Target, UPF0248 protein ENT70_01280 from a Candidatus Bathyarchaeota archaeon (possibly a single domain of it): MVSIRELLNKLRWDPSSSLSDYMIVITHRGSVNGFKSIPGSLIKELGKHFFTYEEDGKLVVIPYHRVKEVKNLRLGVTVFKRG

Starting design, a 94-residue minibinder: NEEEEKERLARELLRILDDLLDVLVKNFPEFAPGSEKYDAFLEEFSRFKVNPENLLEFLNIAAKFIEEIYAENPNEELKKFLEKLKEIYEEFLQ

Co-folded model of the target and the binder:
């Protein structure tokens, strides 16, 4: 089974894909529904334990275990989903 | 260019924190992935949105965290991380 870190790196480096085609859904306690969607184009670095994305000129840390779903926006399909 | 350098330092700091967590996981059983301390580490640093304006505050938080671990578990690798944070601080002051 491919980890979320491996999946995101594949989407970033595969010549046929781009992170900008994807939406990353994470758990987020500050949201009304408990989830937040991050456009893949905003991801900056994919680390060992977390990735970072840019929001309003700031870098935000997201641990990989907070990722609930990864969606391909162009094809309308989900490529990763937890429980 | 000063904004670009401070943004680079913020990225480097976040990379150092990722490396630090990896060292903690490998050397201290209480930091095993999914443990309370592992999750607390990630929670602490995921609360902050880092930019050039608050980089110094974030550096101080990171240094204090490492010093507290070092006090209970002296380890040469932790000392090296404190040196890396000092280097970022010195570059920030330029």
């Amino acid at each position: 089974m491919v980890s979320i870190r491996e999946l995101l790196n594949k989407l970033r480096w595969d010549p046929s894909s781009s992170l900008s085609d994807y939406m990353i859904v994470i758990t987020h306690r500050g949201s009304v529904n408990g989830f937040k969607s991050i456009p893949g184009s905003l991801i900056k670095e994919l680390g060992k334990h977390f990735f970072t994305y840019e929001e309003d000129g700031k870098l935000v840390v997201i641990p990989y275990h907070r990722v609930k779903e990864v969606k391909n926006l162009r094809l309308g399909v989900t490529v990763f989903k937890r429980g | 260019n000063e904004e670009e350098e401070k943004e680079r330092l913020a990225r480097e700091l976040l990379r150092i924190l990722d490396d630090l967590l990896d060292v903690l996981v490998k050397n201290f059983p209480e930091f095993a992935p999914g443990s309370e301390k592992y999750d607390a580490f990630l929670e602490e640093f995921s609360r902050f949105k880092v930019n050039p304006e608050n980089l110094l505050e974030f550096l101080n938080i990171a240094a204090k965290f490492i010093e507290e671990i070092y006090a209970e578990n002296p380890n040469e690798e932790l000392k090296k991380f404190l040196e890396k944070l000092k280097e970022i601080y010195e570059e920030f002051l330029q």

The site comprised target strand residues Lys36, Glu45, Phe50, Thr52, Glu55, Lys58 to Val61 and Pro63, loop residues Gly47 to His49 and Gly57, and helical residues His65 and Arg66. The starting binder met it with helix 1, helix 2 and the loop that follows. All structures and outcomes here were computed, and no affinity was measured. Each design was made from, and compared with, the current lead, initially the starting design.

The binder substitutions p.Asp18Thr/p.Asn51Asp reduced predicted binding. Asp18, in helix 1, had rested against target Gly47, Lys48 and Phe50 and hydrogen-bonded to the backbone of Lys48 and His49, while loop residue Asn51 had touched target Lys58. No reliable complex emerged. Threonine may have been a poor replacement for a carboxylate that accepts backbone hydrogen bonds, although neither substitution was tested alone.

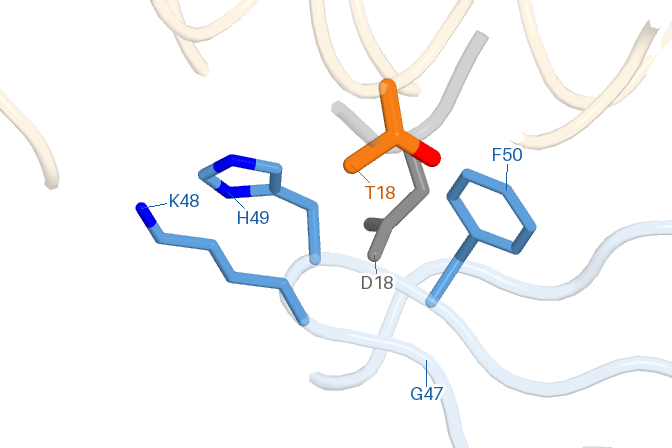
The p.Asp18Thr site beside target Gly47, Lys48, His49 and Phe50, with the old side chain in gray, the new one in orange and target residues in blue. Throughout, dashed lines are the polar contacts of just the one model drawn; the text counts only contacts that most of the models share.

The design p.Arg11Lys/p.Asp19Glu/p.Phe48Ile was expected to be a weaker binder. In helix 1, Arg11 had lain against target Leu59 and Asp19 had formed a salt bridge with target Lys48; binder loop residue Phe48 had grazed target Leu59 and Val60. The variant could not be placed with confidence. Since all charges were preserved, side-chain length or shape probably mattered somewhere among the three.

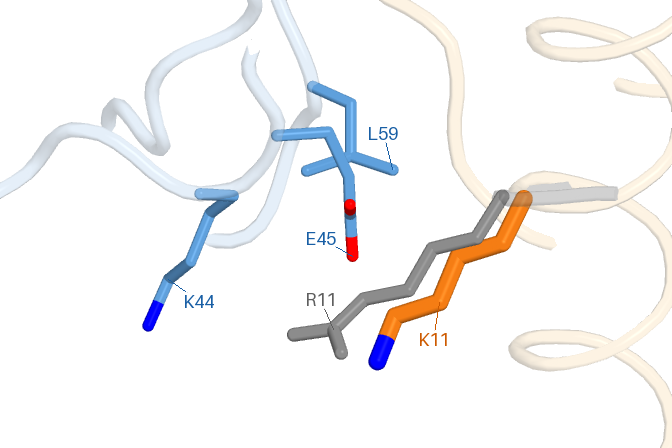
The p.Arg11Lys site with target Lys44, Glu45 and Leu59.

With p.Leu14Tyr/p.Asp19Tyr, predicted binding was greatly reduced. Leu14 of helix 1 had made hydrophobic contact with target Leu59 and Val61, and Asp19 had paired with target Lys48. The binding mode became uncertain, possibly because one tyrosine crowded the nonpolar contact, the other removed the salt bridge, or both.

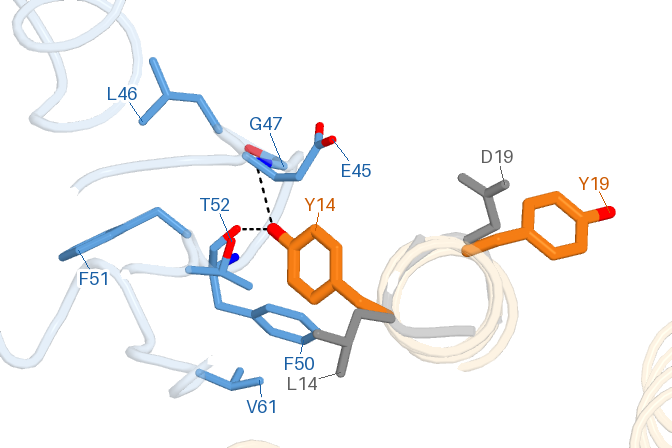
The p.Leu14Tyr/p.Asp19Tyr sites with target residues including Glu45, Phe50, Thr52 and Val61.

On its own, p.Tyr38Arg was strongly disfavored by the calculation. Tyr38, in helix 2, had hydrogen-bonded to target His49, and the arginine variant had no well-defined position on the target. A flexible, positive side chain may have been a poorer partner for the histidine than a phenol ring.

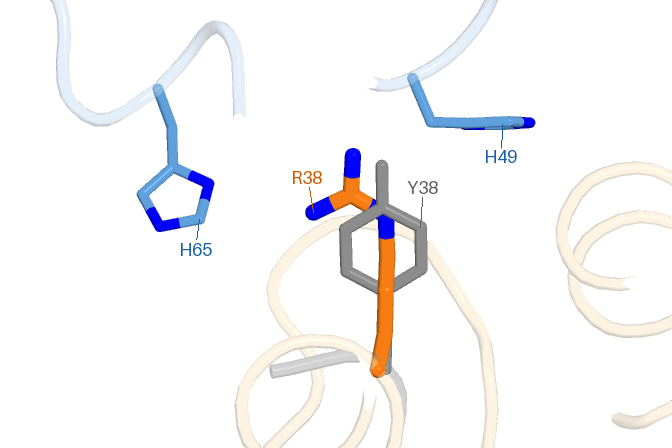
The p.Tyr38Arg site with target His49 and His65.

The substitution p.Glu7Pro was predicted to be neutral. Neither residue made a lasting target contact, although binder Tyr38 now also leaned on target His49. Proline usually disrupts helices, but was perhaps tolerated this near the start of helix 1. The starting design remained the current lead.

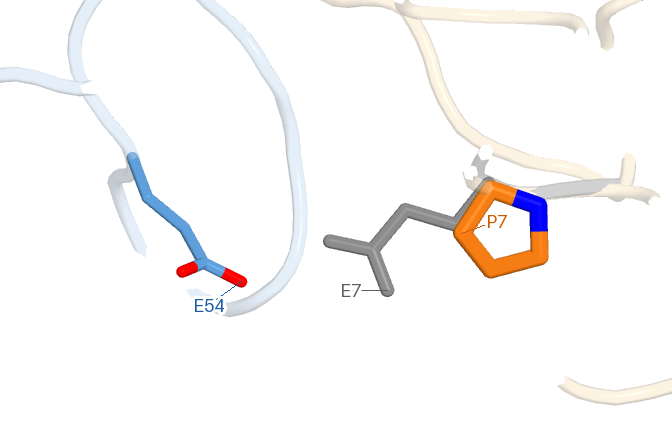
The p.Glu7Pro site with target Glu54.

A much weaker binder was expected from p.Leu14Lys. The leucine had sat against target Leu59 and Val61, and with lysine no dependable complex was obtained. This single substitution suggested that a charged side chain was ill suited to that hydrophobic patch.

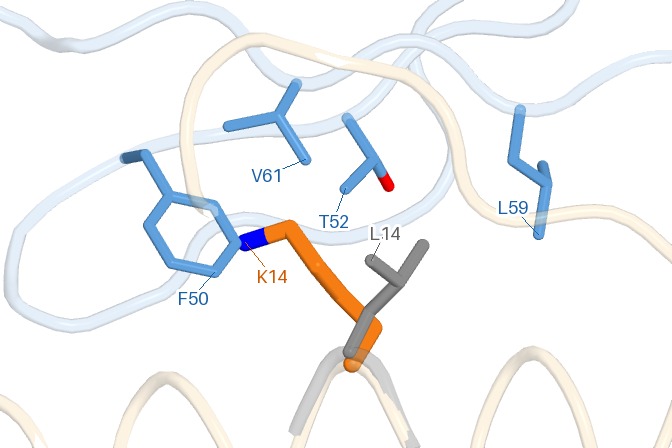
The p.Leu14Lys variant laid onto the earlier design's pose, with target Phe50, Thr52, Leu59 and Val61.

Predicted binding was improved by p.Asn51Ser. Like asparagine, the serine lay against target Lys58 from the loop after helix 2. Elsewhere, binder Tyr38 gained packing with target His49, and binder Leu42 with target Phe50. The local contact did not explain the gain, though the smaller residue may have let the loop and helix settle differently. This design became the current lead.

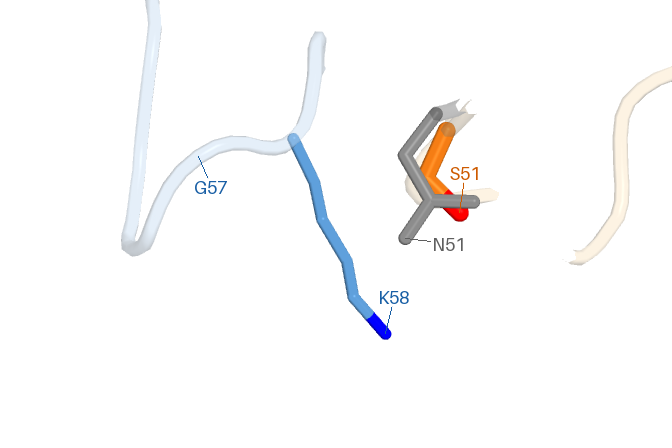
The p.Asn51Ser site with target Gly57 and Lys58.

The pair p.Leu17Trp/p.Asp18Phe was predicted to be highly deleterious. Binder Leu17 had only brushed target Phe50, whereas Asp18 had hydrogen-bonded to the backbone of target Lys48 and His49. No credible arrangement was found. Phenylalanine cannot make those bonds, and two large rings may also have crowded helix 1 against the target loop.

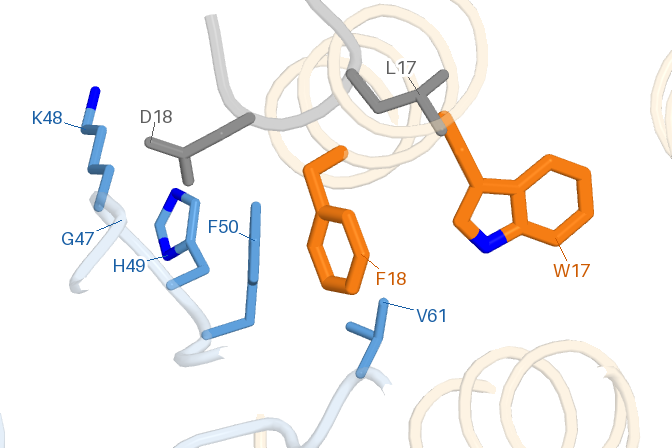
The p.Leu17Trp/p.Asp18Phe sites with target Gly47 to Phe50 and Val61.

The calculation also strongly disfavored p.Leu14Ala/p.Asp18Pro. In the current lead, Leu14 contacted target Leu59 and Asp18 held the target loop at Lys48 and His49; the variant's placement was unresolved. Alanine offers little hydrophobic surface, while proline lacks the carboxylate and can distort the middle of a helix. Either could have been responsible.

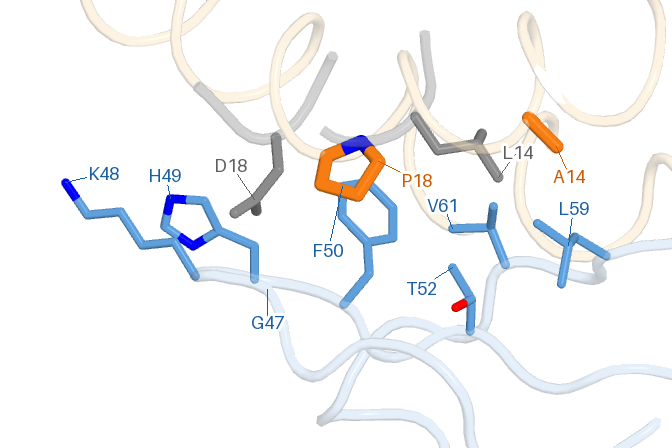
The p.Leu14Ala/p.Asp18Pro sites with target Gly47 to Phe50, Thr52, Leu59 and Val61.

For p.Leu20Ala/p.Arg47Glu/p.Leu82Tyr, predicted binding was essentially unchanged. Binder positions 20 (helix 1) and 82 (helix 4) stayed off the interface. Arg47 of helix 2 had made no persistent contact, but Glu47 formed a salt bridge with target Arg66, packing and a hydrogen bond with target His28, and a backbone hydrogen bond with target Val61. Binder Leu14, Leu42 and Ser46 gained contacts with target Phe50, His49 and Pro63, respectively, while binder Arg15 lost packing with target Glu45 and Ser46 with target Val61. The rearrangement brought no net benefit and was not carried forward.

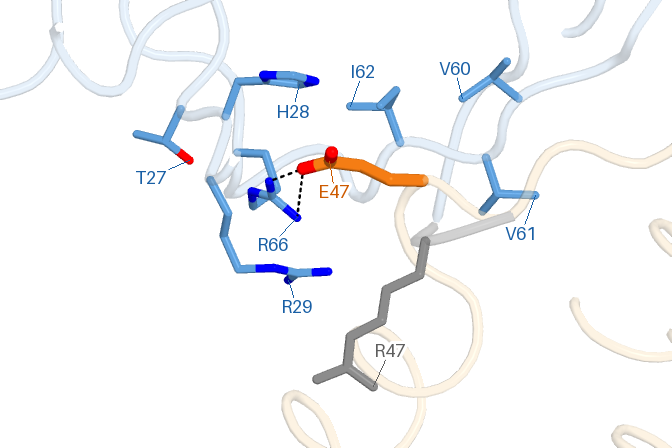
The p.Arg47Glu site, with the old binder laid onto the new pose, and target residues including His28, Val61 and Arg66.

The design p.Val23Phe/p.Phe45Leu was expected to be a stronger binder. Position 23 in helix 1 made no stable target contact with either residue. In helix 2, Phe45 had scarcely reached target Val61, whereas Leu45 packed against both Val61 and target Phe50. Binder Ser46 exchanged its packing on Val61 for a hydrogen bond to that residue's backbone. Leucine plausibly fitted the hydrophobic surface better than a rigid ring, though a contribution from Phe23 could not be excluded. Both substitutions entered the current lead.

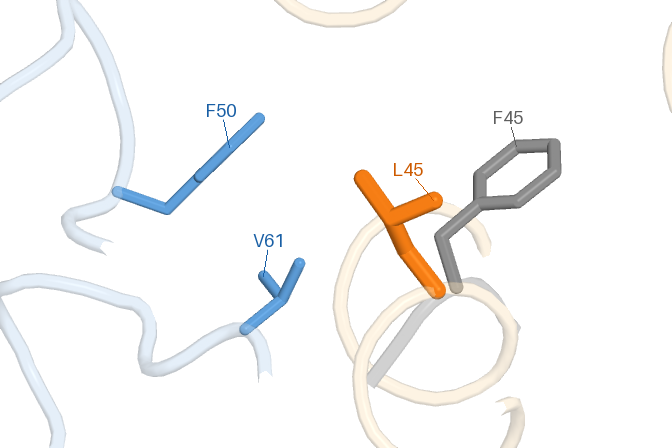
The p.Phe45Leu site with target Phe50 and Val61.

Predicted binding fell sharply with p.Ala10Ile/p.Leu17Ile/p.Arg47Glu. In helix 1, Ile10 skimmed target Leu59 as alanine had, and Ile17 made a new contact with target Phe50; in helix 2, Glu47 formed a salt bridge with target Arg29. Binder Leu21 also gained contact with Phe50, and binder Asp22 and Val25 with target His49. However, binder Arg11, Leu14 and Leu45 lost their packing against target Leu59, Val61 and Phe50, respectively. The new contacts apparently did not compensate for these losses along the target strands.

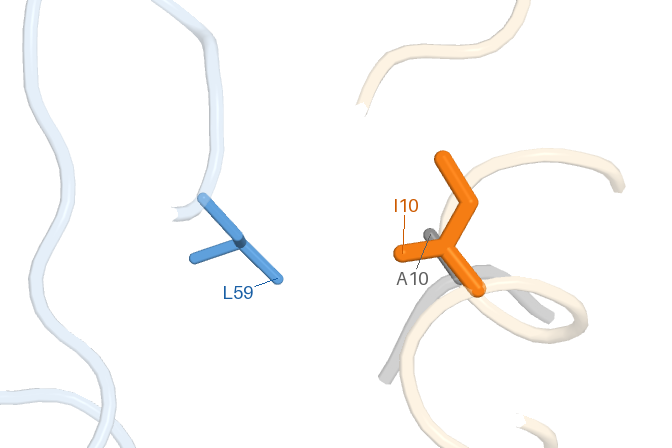
The p.Ala10Ile site with target Leu59.

The loop substitution p.Val50Ile left predicted binding about the same. Both residues formed a main-chain hydrogen bond with target Leu59, an interaction that should depend little on an extra side-chain carbon. The bond from binder Ser46 to the target Val61 backbone disappeared without evident cost. Val50 was retained.

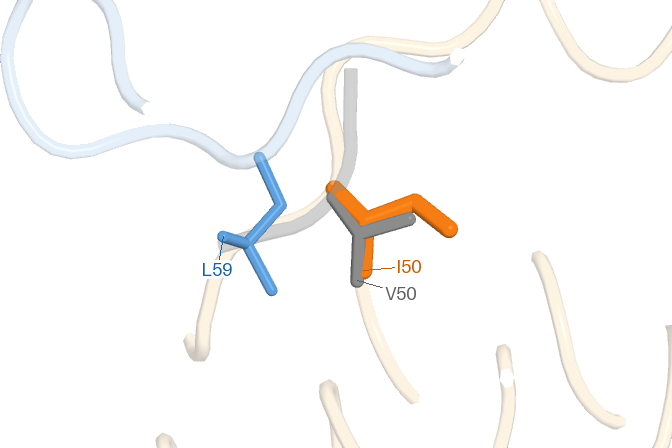
The p.Val50Ile site with target Leu59.

The combination p.Tyr38Arg/p.Arg47Glu/p.Lys79Leu was predicted to be deleterious. Tyr38 had both packed against and hydrogen-bonded to target His49, but Arg38 made only a glancing contact. Binder positions 47 and 79 (helix 4) had no consistent target partner before or after. Binder Leu42 lost target Phe50, and binder Ser46 its bond to target Val61, suggesting that helix 2 was less well seated.

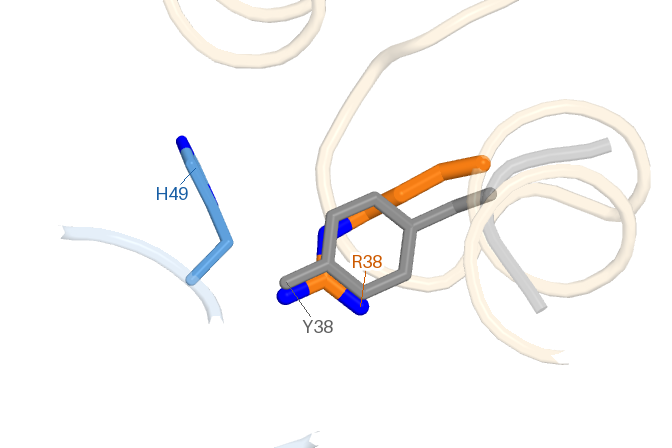
The p.Tyr38Arg site with target His49.

The calculation favored p.Phe48Tyr/p.Lys49Arg/p.Tyr89Arg. Binder Tyr48 touched target Leu59 as lightly as phenylalanine had, and position 89 in helix 4 remained outside the interface. Binder Arg49 kept the lysine's packing against target Lys58 and Val60 and added a salt bridge with target Glu55, which Lys49 had made in the starting design but not in the current lead. It also approached the like-charged target Lys36, and the bond from binder Ser46 to target Val61 was lost. The longer reach of arginine toward Glu55 was a plausible, but not isolated, source of the gain. All three substitutions were carried forward.

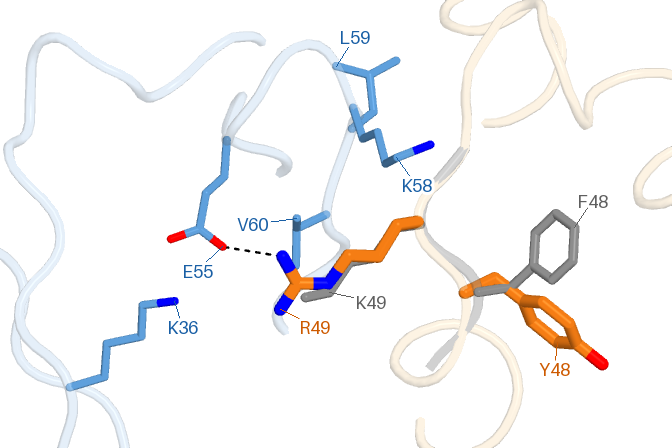
The p.Phe48Tyr/p.Lys49Arg sites with target Lys36, Glu55, Lys58, Leu59 and Val60.

With p.Phe28Val/p.Tyr38Arg, the predicted effect was neutral. Binder loop position 28 did not engage the target with either residue. Arg38 again gave up the tyrosine's hydrogen bond and packing with target His49, and binder Leu42 lost target Phe50, while binder Ser46 gained contact with target Pro63. These contacts did not clearly explain why arginine was tolerated here, and its cost evidently depended on context. The current lead was kept.

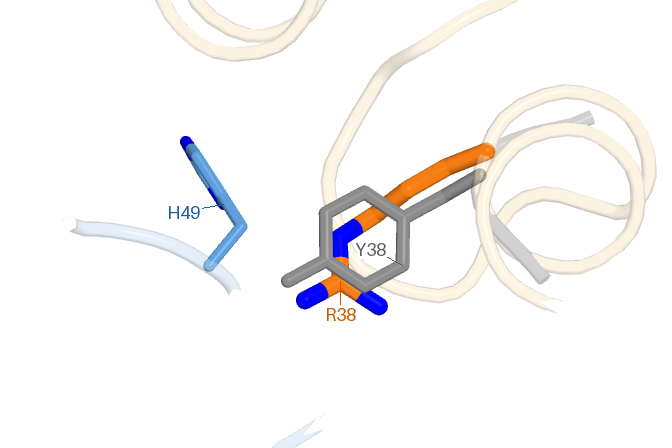
The p.Tyr38Arg site with target His49.

The design p.Lys37Ile/p.Tyr38Arg was disfavored by the calculation. Position 37 in helix 2 had no regular target contact as lysine or isoleucine. Arg38 only grazed target His49, where tyrosine had packed and hydrogen-bonded, and binder Leu42 again parted from target Phe50. A new backbone hydrogen bond between binder Asp22 and target His49 appeared insufficient to offset this.

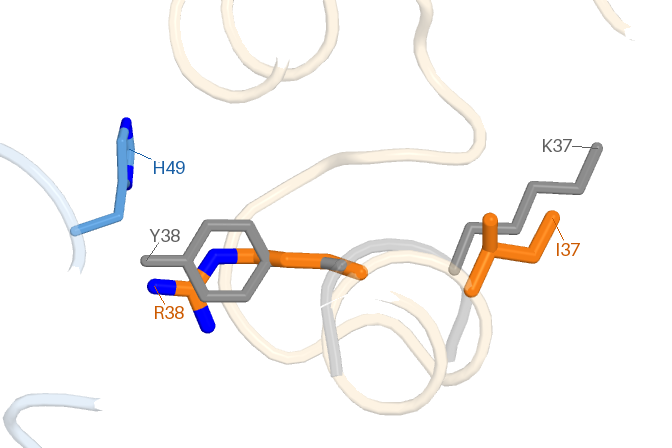
The p.Lys37Ile/p.Tyr38Arg sites with target His49.

No appreciable change in predicted binding followed p.Glu2Lys/p.Pro29Gly. Binder position 2, at the start of helix 1, and loop position 29 lacked sustained target contacts in both designs, which probably accounted for the tolerance. Neither substitution was adopted.

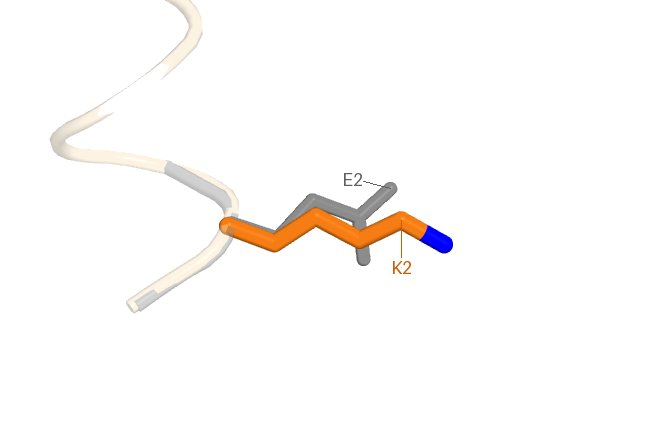
The p.Glu2Lys site, with no target residue close enough to be drawn.

The best design overall carried p.Val23Phe/p.Phe45Leu/p.Phe48Tyr/p.Lys49Arg/p.Asn51Ser/p.Tyr89Arg. Its interface was modelled with confidence, and it was expected to be a much stronger binder than the starting design.

Its sequence was: NEEEEKERLARELLRILDDLLDFLVKNFPEFAPGSEKYDAFLEELSRYRVSPENLLEFLNIAAKFIEEIYAENPNEELKKFLEKLKEIREEFLQ

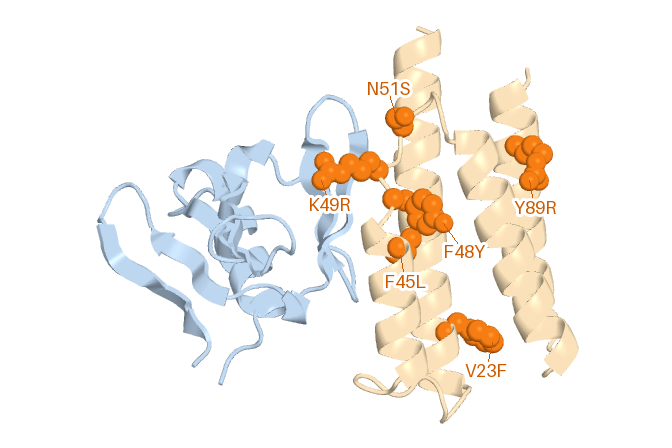
The whole final complex, with the target in pale blue, the binder in pale orange and side chains that differ from the start as orange spheres.

Taken together, the predictions favored aliphatic side chains over the target's hydrophobic strand surface: binder Leu14 against target Leu59 and Val61, Leu42 against Phe50 and Pro63, and Leu45 against Phe50 and Val61. At the target loop, they favored binder Asp18 for hydrogen bonds to the Lys48 and His49 backbone, and binder Tyr38 for packing and hydrogen bonding with His49, accompanied by binder Leu21 and Asp22. The preferred design also kept binder Arg11 on target Leu59 and salt bridges from binder Arg15 to target Glu45 and from binder Asp19 to target Lys48. In the binder loop after helix 2, the calculations supported arginine at 49 reaching target Glu55, valine or isoleucine at 50 with its backbone bonded to target Leu59, and a small serine at 51 beside target Lys58.

The predictions argued against a positive charge at binder position 14, and every design that replaced Leu14, Asp18 or Asp19 fared worse, although mostly with several substitutions at once. Arginine at 38 was usually deleterious and never part of an improved design. Nor did the calculations reward designs with glutamate at 47, even when it formed new salt bridges with target arginines. What they favored was keeping the helix 1 contacts intact while refining helix 2 and the loop beyond it.